The target was a RAMA domain-containing protein from Alphaproteobacteria.

Target sequence: MLYSPNRRWRAKVRADGTLITDDFKGSIHQVGAHVQGAPACNGWQFWCVNVEGRLVPIDFLRQKLRAGMN

Starting antibody Fv, numbered sequentially along each chain: VH: EVQLVESGPALVKPTQTLTLTCSFSGFSLSTTGMGVSWIRQPPGKALEWLALIQYFRGKDYITYSSSLKTRLTISKDTSKSQVVLTMTNMDPVDTATYYCARFNQGRFPGNGYFDLWGRGTLVTVSS VL: QPVLTQPPSASGTPGQRVTISCSGSSSDFGDDSVSWYQQVPGTAPKLLIYGNSNRASGVPDRFSGSKSATSASLAISGLQSEDEADYYCAAIGYSNEVTAVFGGGTKLTVL

Modelled complex:
Amino acid sequence: MLYSPNRRWRAKVRADGTLITDDFKGSIHQVGAHVQGAPACNGWQFWCVNVEGRLVPIDFLRQKLRAGMN
Amino acid sequence: EVQLVESGPALVKPTQTLTLTCSFSGFSLSTTGMGVSWIRQPPGKALEWLALIQYFRGKDYITYSSSLKTRLTISKDTSKSQVVLTMTNMDPVDTATYYCARFNQGRFPGNGYFDLWGRGTLVTVSS
Amino acid sequence: QPVLTQPPSASGTPGQRVTISCSGSSSDFGDDSVSWYQQVPGTAPKLLIYGNSNRASGVPDRFSGSKSATSASLAISGLQSEDEADYYCAAIGYSNEVTAVFGGGTKLTVL
Repeated sequence: MLYSPNRRWRAKVRADGTLITDDFKGSIHQVGAHVQGAPACNGWQFWCVNVEGRLVPIDFLRQKLRAGMN
Repeated sequence: EVQLVESGPALVKPTQTLTLTCSFSGFSLSTTGMGVSWIRQPPGKALEWLALIQYFRGKDYITYSSSLKTRLTISKDTSKSQVVLTMTNMDPVDTATYYCARFNQGRFPGNGYFDLWGRGTLVTVSS
Repeated sequence: QPVLTQPPSASGTPGQRVTISCSGSSSDFGDDSVSWYQQVPGTAPKLLIYGNSNRASGVPDRFSGSKSATSASLAISGLQSEDEADYYCAAIGYSNEVTAVFGGGTKLTVL
């Protein structure tokens, strides 16, 4: 489950890496744009995972993975 | 009838600023997902996207080609149904046919395309 | 700057099927929306395909599009002499702001 930074919006992660809400499915960018009513969104910075009560942008997890792949 | 028509100078000297106007009719830039984009094509070469101005849910959004961003300004005049592009510091390599095109995204992100194009205007940059 | 790579040329004979590829260099290409444009020499481009696979109004069903995470393809079946033109793919990105990039174009010759 991913959350918007203000916890207003939630999205489930599908197996192919796309997101789904009650009324829209798409990439992390498209779903982030949709919930904000905007034409585009940096989904890596917008969507967060809950880590022990703190919201952490999913980009942090991507950056951590890239640093560990050396 | 839905139309876009480009206008501007046919000849520009190096270092000058180019100003191009796209006059459109038959649609509104107050419809969500609707925009106007500028695309150029040097003679015998590929299309190159330059800029977009798009209306989305009460706001205008402007984007530019990253390689030309510092030289480009796009704006609209809703009362005249016009979109204006300026490009500073023109160089002979900027010689191209300049098109304006309608950008249509619809109500949802992720489905944008250029569905209507003007006939283009050739701008030659020469000393 | 993302790059879309197309073969510079393609050819076929009347009645055959031709495909034109469009390869994205960006890791975000899988999330982008692809559209295809036909340009007859001396004219403005015309929309053929949008949203990866949807035909524009008035485009014959012998034109079709498809897309994967790393490439897109335009297919023209039942090739006709009037299909001789330049073909461009474009990718529309939504990952920060709405952006566009065009491929280098493919000149299709009908033999």

All structures and shifts in binding were computed predictions, and none was checked by measurement.

## Mutant 1: three loops

Arginine went in place of heavy-chain Tyr61 (CDR-H2), glutamate in place of heavy-chain Pro109 (CDR-H3), and threonine in place of light-chain Glu97 (CDR-L3). This was predicted to leave the antibody far less able to bind.

Tyr61 had rested on target Pro39, and Pro109 on target Gln30, Ala33 and His34, while Glu97 grazed target Ala40. The mutant could not be placed reliably, but charges may have suited these largely uncharged surfaces poorly. The starting antibody remained the working design.

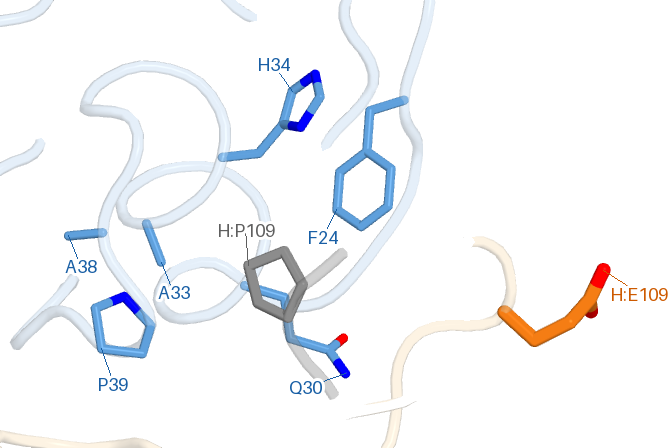
Glutamate (orange) in place of heavy-chain Pro109 (gray), overlaid on the earlier pose, with target Gln30, Ala33 and His34 in blue. Dashes in these pictures mark polar contacts in a single prediction; the description keeps to bonds found in a majority of the models.

## Mutant 2: aliphatic side chains and a serine

This mutant had leucine in place of heavy-chain Pro109, and serine, valine and leucine in place of light-chain Asp31, Asn96 and Val98. It bound worse, by prediction, and was dropped.

Asp31, in CDR-L1, had lain against target Ser27 and His29. In CDR-L3, Val98 had met target Pro39, and Asn96 had skimmed target Ala40 to Asn42. With no dependable structure, the loss could not be traced to any one change.

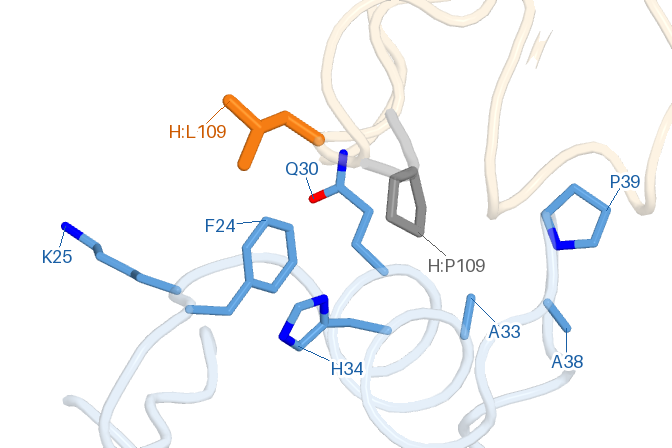
Leucine in place of heavy-chain Pro109, overlaid on the earlier pose beside target Gln30, Ala33 and His34.

## Mutant 3: a hydroxyl and three charges

Tyrosine and aspartate went in place of heavy-chain Phe56 and Asn104, and lysine and aspartate in place of light-chain Ser95 and Asn96. The mutant was expected to bind more tightly, and it became the working design.

Ser95 had touched target His29 and shared a backbone hydrogen bond with target Asn42. Lys95 packed against both, despite lying near the like charge of target Arg62, and Asp96 turned a glancing contact with Asn42 into a steady one. Tyr56 covered target Gly37 to Pro39 as phenylalanine had, while position 104 made no lasting contact. Closer CDR-L3 packing may have helped, though no change was isolated.

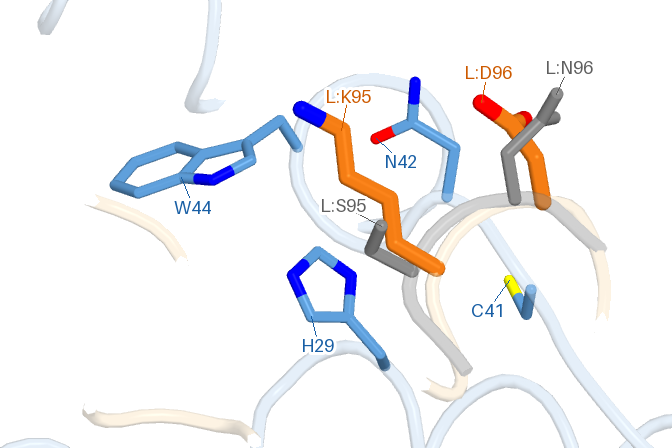
Lysine and aspartate in place of light-chain Ser95 and Asn96, with target His29, Cys41, Asn42 and Trp44.

## Mutant 4: CDR-H3 and CDR-L3

Arginine, leucine and isoleucine went in place of heavy-chain Gln105, Phe108 and Gly110, and arginine in place of light-chain Tyr94. Compared with the working design, the mutant showed a predicted loss of affinity and was set aside.

Gln105 had hydrogen-bonded to the backbone of target Pro39, and Phe108 had leaned on target Phe24 and His34. The backbones of Gly110 and Tyr94 had bonded to target Gln30 and Cys41, respectively. Several contacts were thus at risk, but the new pose was too uncertain to show which survived.

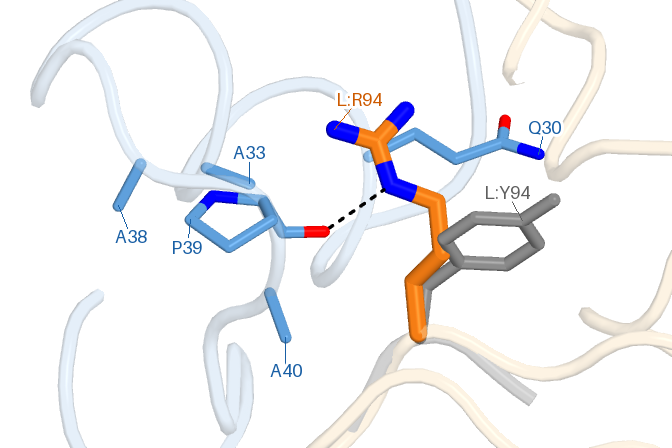
Arginine in place of light-chain Tyr94, near target Gln30, Pro39 and Ala40.

## Mutant 5: CDR-H2 rings and two other sites

The changes were arginine in place of heavy-chain Tyr56, leucine in place of both heavy-chain Tyr61 and Pro109, and tyrosine in place of light-chain Ser27. They were predicted to impair binding and were not kept.

Arg56 added hydrogen bonds to the backbone of target Gln36 and Gly37, and Leu61 still met target Pro39. Leu109 shifted to target Gly37 and Ala38, while Tyr27 made no steady contact. Despite some gains elsewhere, heavy-chain Arg57 and Phe108 and light-chain Asp96 lost their packing on target Gly37, Phe24 and Asn42, respectively. The new hydrogen bonds apparently did not compensate.

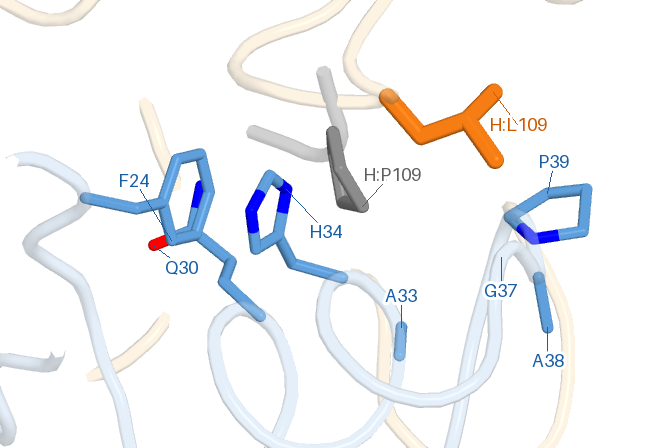
Leucine in place of heavy-chain Pro109, with target Gln30, His34, Gly37 and Ala38.

## Mutant 6: two glycines and two nonpolar side chains

Phenylalanine and isoleucine went in place of heavy-chain Tyr56 and Pro109, and glycine in place of both light-chain Asp31 and Lys95. All told, modelled binding was weaker, and the working design stood.

Asp31 and Lys95 had both pressed against target His29, with Asp31 also hydrogen-bonding to it. Glycine has no side chain to offer and loosens a loop, a plausible cost that the unreliable pose could not confirm.

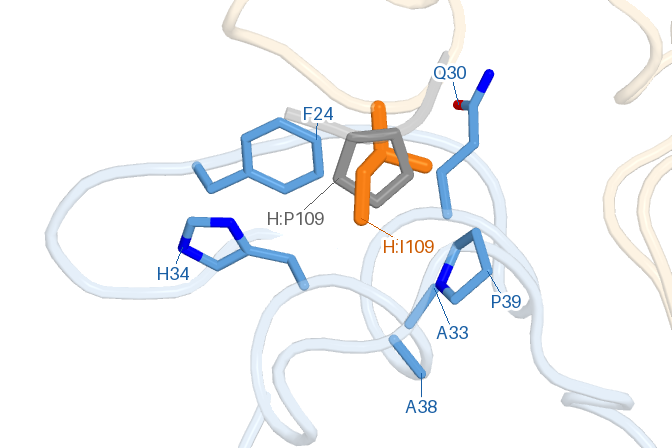
Isoleucine in place of heavy-chain Pro109, near target Gln30, Ala33 and His34.

## Mutant 7: heavy-chain position 113

Glycine in place of heavy-chain Tyr113, in CDR-H3, was predicted to leave the antibody better able to bind, and it was carried forward.

Neither residue held a steady contact with the target. However, heavy-chain Gln105 now packed against target Pro39, and heavy-chain Pro109 reached target Phe24. Removing the bulky ring may have let the rest of the loop settle closer.

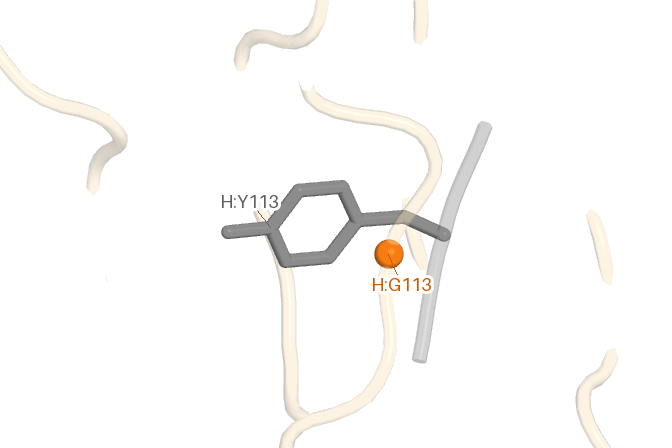
Glycine in place of heavy-chain Tyr113, with no target residue near enough to draw.

## Mutant 8: light-chain position 30

With alanine in place of light-chain Gly30, the antibody bound about equally, according to the prediction. This CDR-L1 position made no lasting target contact in either form, so the extra methyl group presumably had nothing to engage. Glycine was retained.

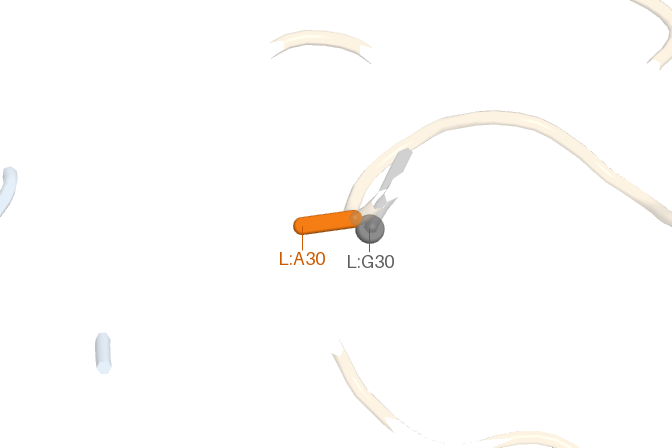
Alanine in place of light-chain Gly30, with no target residue within drawing range.

## Mutant 9: four loops

Tyrosine went in place of heavy-chain Phe108, and alanine, aspartate and tyrosine in place of light-chain Gly30, Ser53 and Lys95. The mutant was expected to bind far more weakly than the working design and was discarded.

Tyr108 stayed on target Phe24 and His34, and neither Ala30 nor Asp53 (CDR-L2) engaged the target. Tyr95 kept lysine's packing and added a hydrogen bond to target Asn42, while light-chain Ser33 gained one to target Gln30. Only light-chain Asp96 lost its hold, on Asn42, so the contacts did not explain so large a drop.

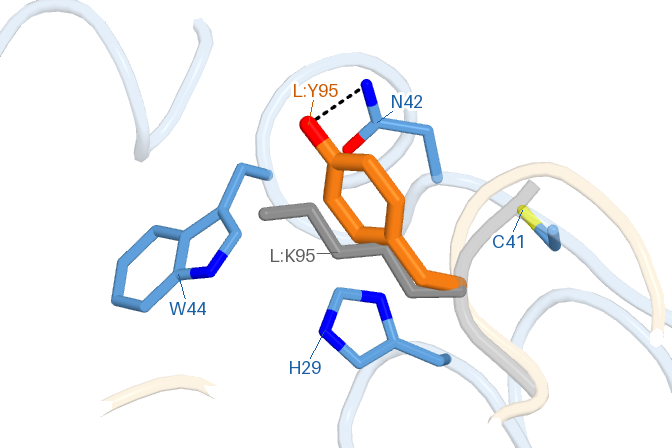
Tyrosine in place of light-chain Lys95, with target His29, Cys41, Asn42 and Trp44.

## Mutant 10: two changes on each chain

Valine and glutamate went in place of heavy-chain Tyr56 and Pro109, and asparagine and leucine in place of light-chain Ser33 and Asp96. The mutant showed a computed loss of affinity and was not adopted.

The smaller Val56 no longer covered target Gly37. Glu109 only brushed target Phe24 and Lys25, and neighboring Phe108 came away from target Phe24 and His34. Leu96 scarcely met target Asn42, and position 33 still just grazed target Gln30. The lost packing seemed to outweigh new backbone bonds from light-chain Lys95 to target Cys41 and Asn42.

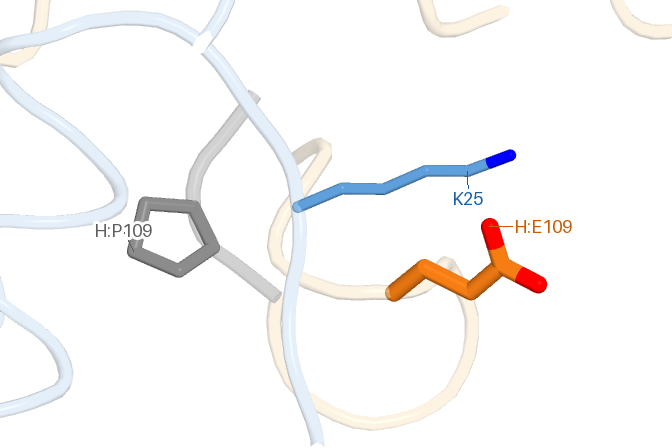
Glutamate in place of heavy-chain Pro109 near target Lys25, with the old binder overlaid on the new pose.

## Mutant 11: two arginines, alanine and glutamine

Arginine and alanine went in place of heavy-chain Tyr56 and Gly110, and glutamine and arginine in place of light-chain Tyr94 and Asp96. These changes were predicted to impair binding severely and were left behind.

Gly110 had only skirted target Gln30, but Tyr94 had packed against it, Tyr56 against target Gly37 to Pro39, and Asp96 against target Asn42. No trustworthy pose emerged. Removing two rings while reversing a charge may have undermined both chains' contacts.

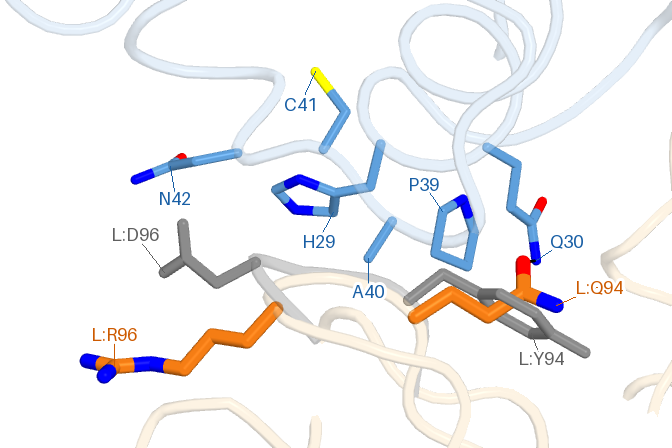
Glutamine and arginine in place of light-chain Tyr94 and Asp96, near target Gln30, Cys41 and Asn42.

## Mutant 12: one heavy-chain and three light-chain sites

Valine went in place of heavy-chain Gln54, and aspartate, proline and serine in place of light-chain Ser33, Ile92 and Lys95. Overall, predicted binding was much weaker, and the working design was unchanged.

Gln54 and Ser33 had barely reached the target and Ile92 had no steady contact, whereas Lys95 had lain along target His29 and Asn42. Serine may have given up packing, and proline may have distorted CDR-L3, but the complex was too uncertain to tell.

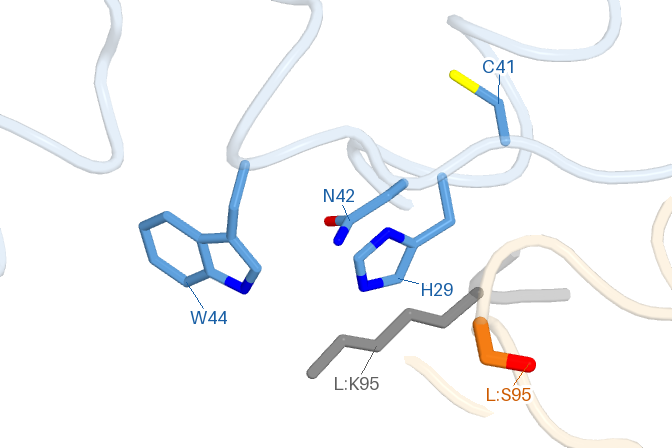
Serine in place of light-chain Lys95, overlaid on the earlier pose beside target His29 and Asn42.

## Mutant 13: an acid, an amide and a base

This mutant had glutamate in place of heavy-chain Tyr56, and asparagine and arginine in place of light-chain Ser33 and Lys95. It bound far worse, as modelled, and was dropped.

Its new contacts could not be read with confidence. Target Gly37, Ala38 and Pro39, which the tyrosine ring had covered, offered no positive charge, so glutamate was plausibly a poor match there.

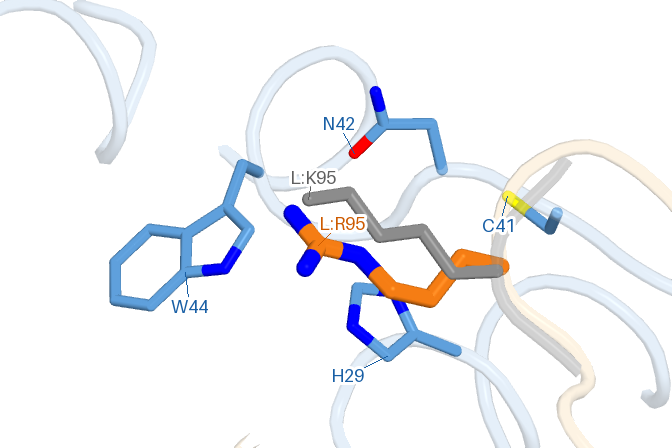
Arginine in place of light-chain Lys95, overlaid on the earlier pose beside target His29, Cys41 and Asn42.

## Mutant 14: CDR-H2 and CDR-L3

Leucine and phenylalanine went in place of heavy-chain Gln54 and Tyr61, and arginine in place of light-chain Lys95. The mutant was expected to bind more weakly than the working design and was not kept.

Leu54 and Phe61 both sat against target Pro39. Arg95 formed backbone bonds with target Cys41 and Asn42 but approached target Arg62, and light-chain Asp96 traded packing on Asn42 for a hydrogen bond. Heavy-chain Pro109 lost target Phe24, and light-chain Asp31 lost target Ser27. Reduced packing may have mattered. Repulsion was a less certain cause, since lysine had also neared Arg62 in mutant 3.

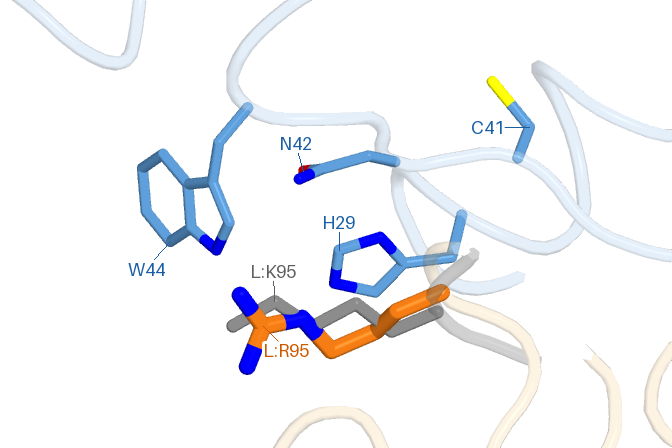
Arginine in place of light-chain Lys95, with target His29, Cys41, Asn42 and Trp44.

## Mutant 15: one proline out, another in

Phenylalanine went in place of heavy-chain Pro109, and proline and serine in place of light-chain Ala56 and Glu97. The mutant showed a predicted gain in affinity and became the working design.

Pro109 had nestled against target Phe24, Gln30, Ala33 and His34, yet Phe109 merely brushed Phe24, and neighboring Phe108 lost its packing too. Heavy-chain Asn111 gained a hydrogen bond to target Gln30. Light-chain position 56, in CDR-L2, still had no steady contact, and position 97 still grazed target Ala40. The new bond may have helped, but the contacts did not readily account for the gain.

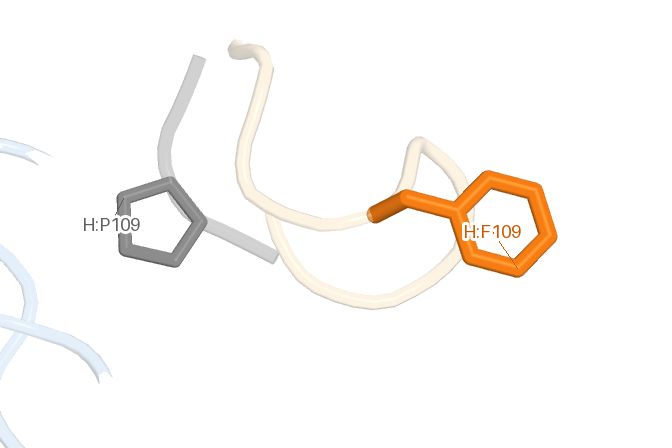
Phenylalanine in place of heavy-chain Pro109, with the old binder overlaid on the new pose and no target residue close enough to draw.

## Mutant 16: four heavy-chain sites

Serine, leucine, glycine and histidine went in place of heavy-chain Tyr56, Arg57, Tyr61 and Asn111. They were predicted to impair binding greatly and were discarded.

Ser56 retained only target Pro39, Leu57 hardly reached target Gly37, and Gly61 lost Pro39. His111 kept the bond to target Gln30 and added packing on target Phe24, while heavy-chain Phe108 and Phe109 also gained contacts. These CDR-H3 additions apparently could not replace CDR-H2's cover of the target loop.

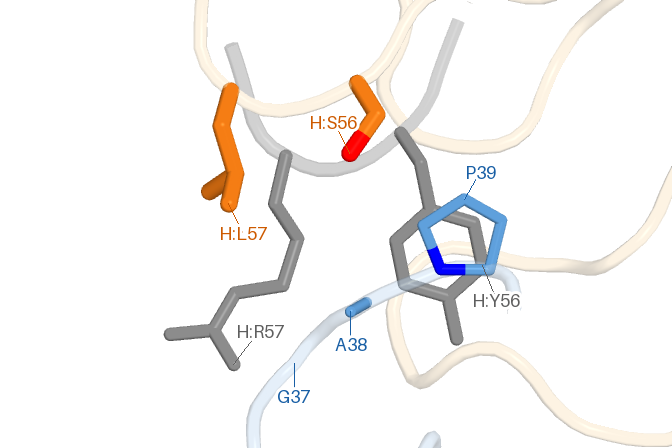
Serine and leucine in place of heavy-chain Tyr56 and Arg57, with target Gly37, Ala38 and Pro39.

## Mutant 17: heavy-chain position 61

Serine went in place of heavy-chain Tyr61. All told, computed binding was weaker, so tyrosine stayed.

The ring had rested on target Pro39, which serine could scarcely reach. Aromatic faces pack well against proline, and this lone change suggested that the contact mattered.

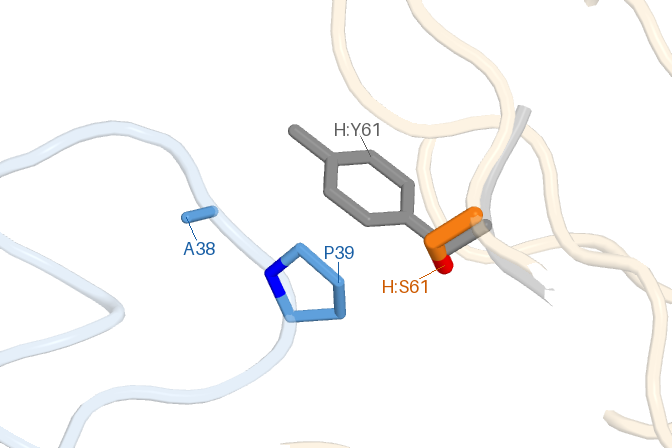
Serine in place of heavy-chain Tyr61, beside target Ala38 and Pro39.

## Mutant 18: heavy-chain position 56

Phenylalanine in place of heavy-chain Tyr56 was predicted to leave the antibody about as able to bind, and the working design stood.

Both rings covered target Gly37, Ala38 and Pro39. The hydroxyl therefore seemed dispensable, which hinted that the gain in mutant 3 had come from its other changes.

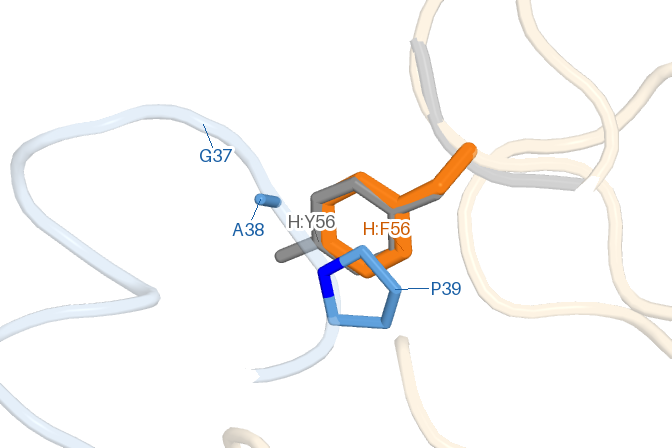
Phenylalanine in place of heavy-chain Tyr56, beside target Gly37, Ala38 and Pro39.

## What the predictions favored

The best design overall was mutant 15, which also carried the changes of mutants 3 and 7. It was predicted to bind far better than the starting antibody, with moderate confidence in its modelled interface.

Final sequence: VH: EVQLVESGPALVKPTQTLTLTCSFSGFSLSTTGMGVSWIRQPPGKALEWLALIQYYRGKDYITYSSSLKTRLTISKDTSKSQVVLTMTNMDPVDTATYYCARFDQGRFFGNGGFDLWGRGTLVTVSS VL: QPVLTQPPSASGTPGQRVTISCSGSSSDFGDDSVSWYQQVPGTAPKLLIYGNSNRPSGVPDRFSGSKSATSASLAISGLQSEDEADYYCAAIGYKDSVTAVFGGGTKLTVL

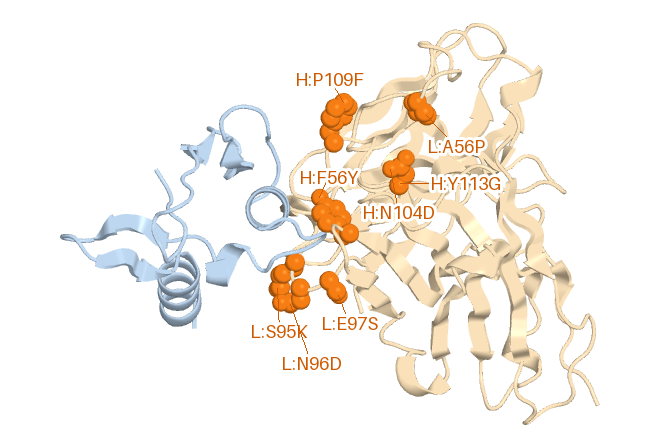
The whole final complex, with the target pale blue, the binder pale orange, and side chains that differ from the start as orange spheres.

The predictions favored aromatic cover for target Gly37 to Pro39: tyrosine or phenylalanine at heavy-chain position 56, and tyrosine at 61. Heavy-chain Arg57 and light-chain Val98 added packing there, and the amide of heavy-chain Gln105 bonded to the target backbone.

Around target His29, Gln30, Cys41 and Asn42, they favored side chains combining polarity with packing: light-chain Asp31, Tyr94, Lys95 and Asp96, and heavy-chain Asn111. In the final design, Tyr94 and Lys95 also paired their backbones with the target's. These preferences were less certain, because those positions only ever changed alongside others.

In CDR-H3, glycine at heavy-chain position 113 was favored without any steady contact of its own. Phenylalanine at 109 accompanied a predicted gain, whereas glutamate, leucine and isoleucine appeared only in poorer mutants. The clearest thing to avoid was shrinking heavy-chain Tyr61 to serine. Combinations that removed the ring at heavy-chain position 56, or replaced light-chain Asp31, Tyr94 or Lys95, were also consistently disfavored, even when they added hydrogen bonds.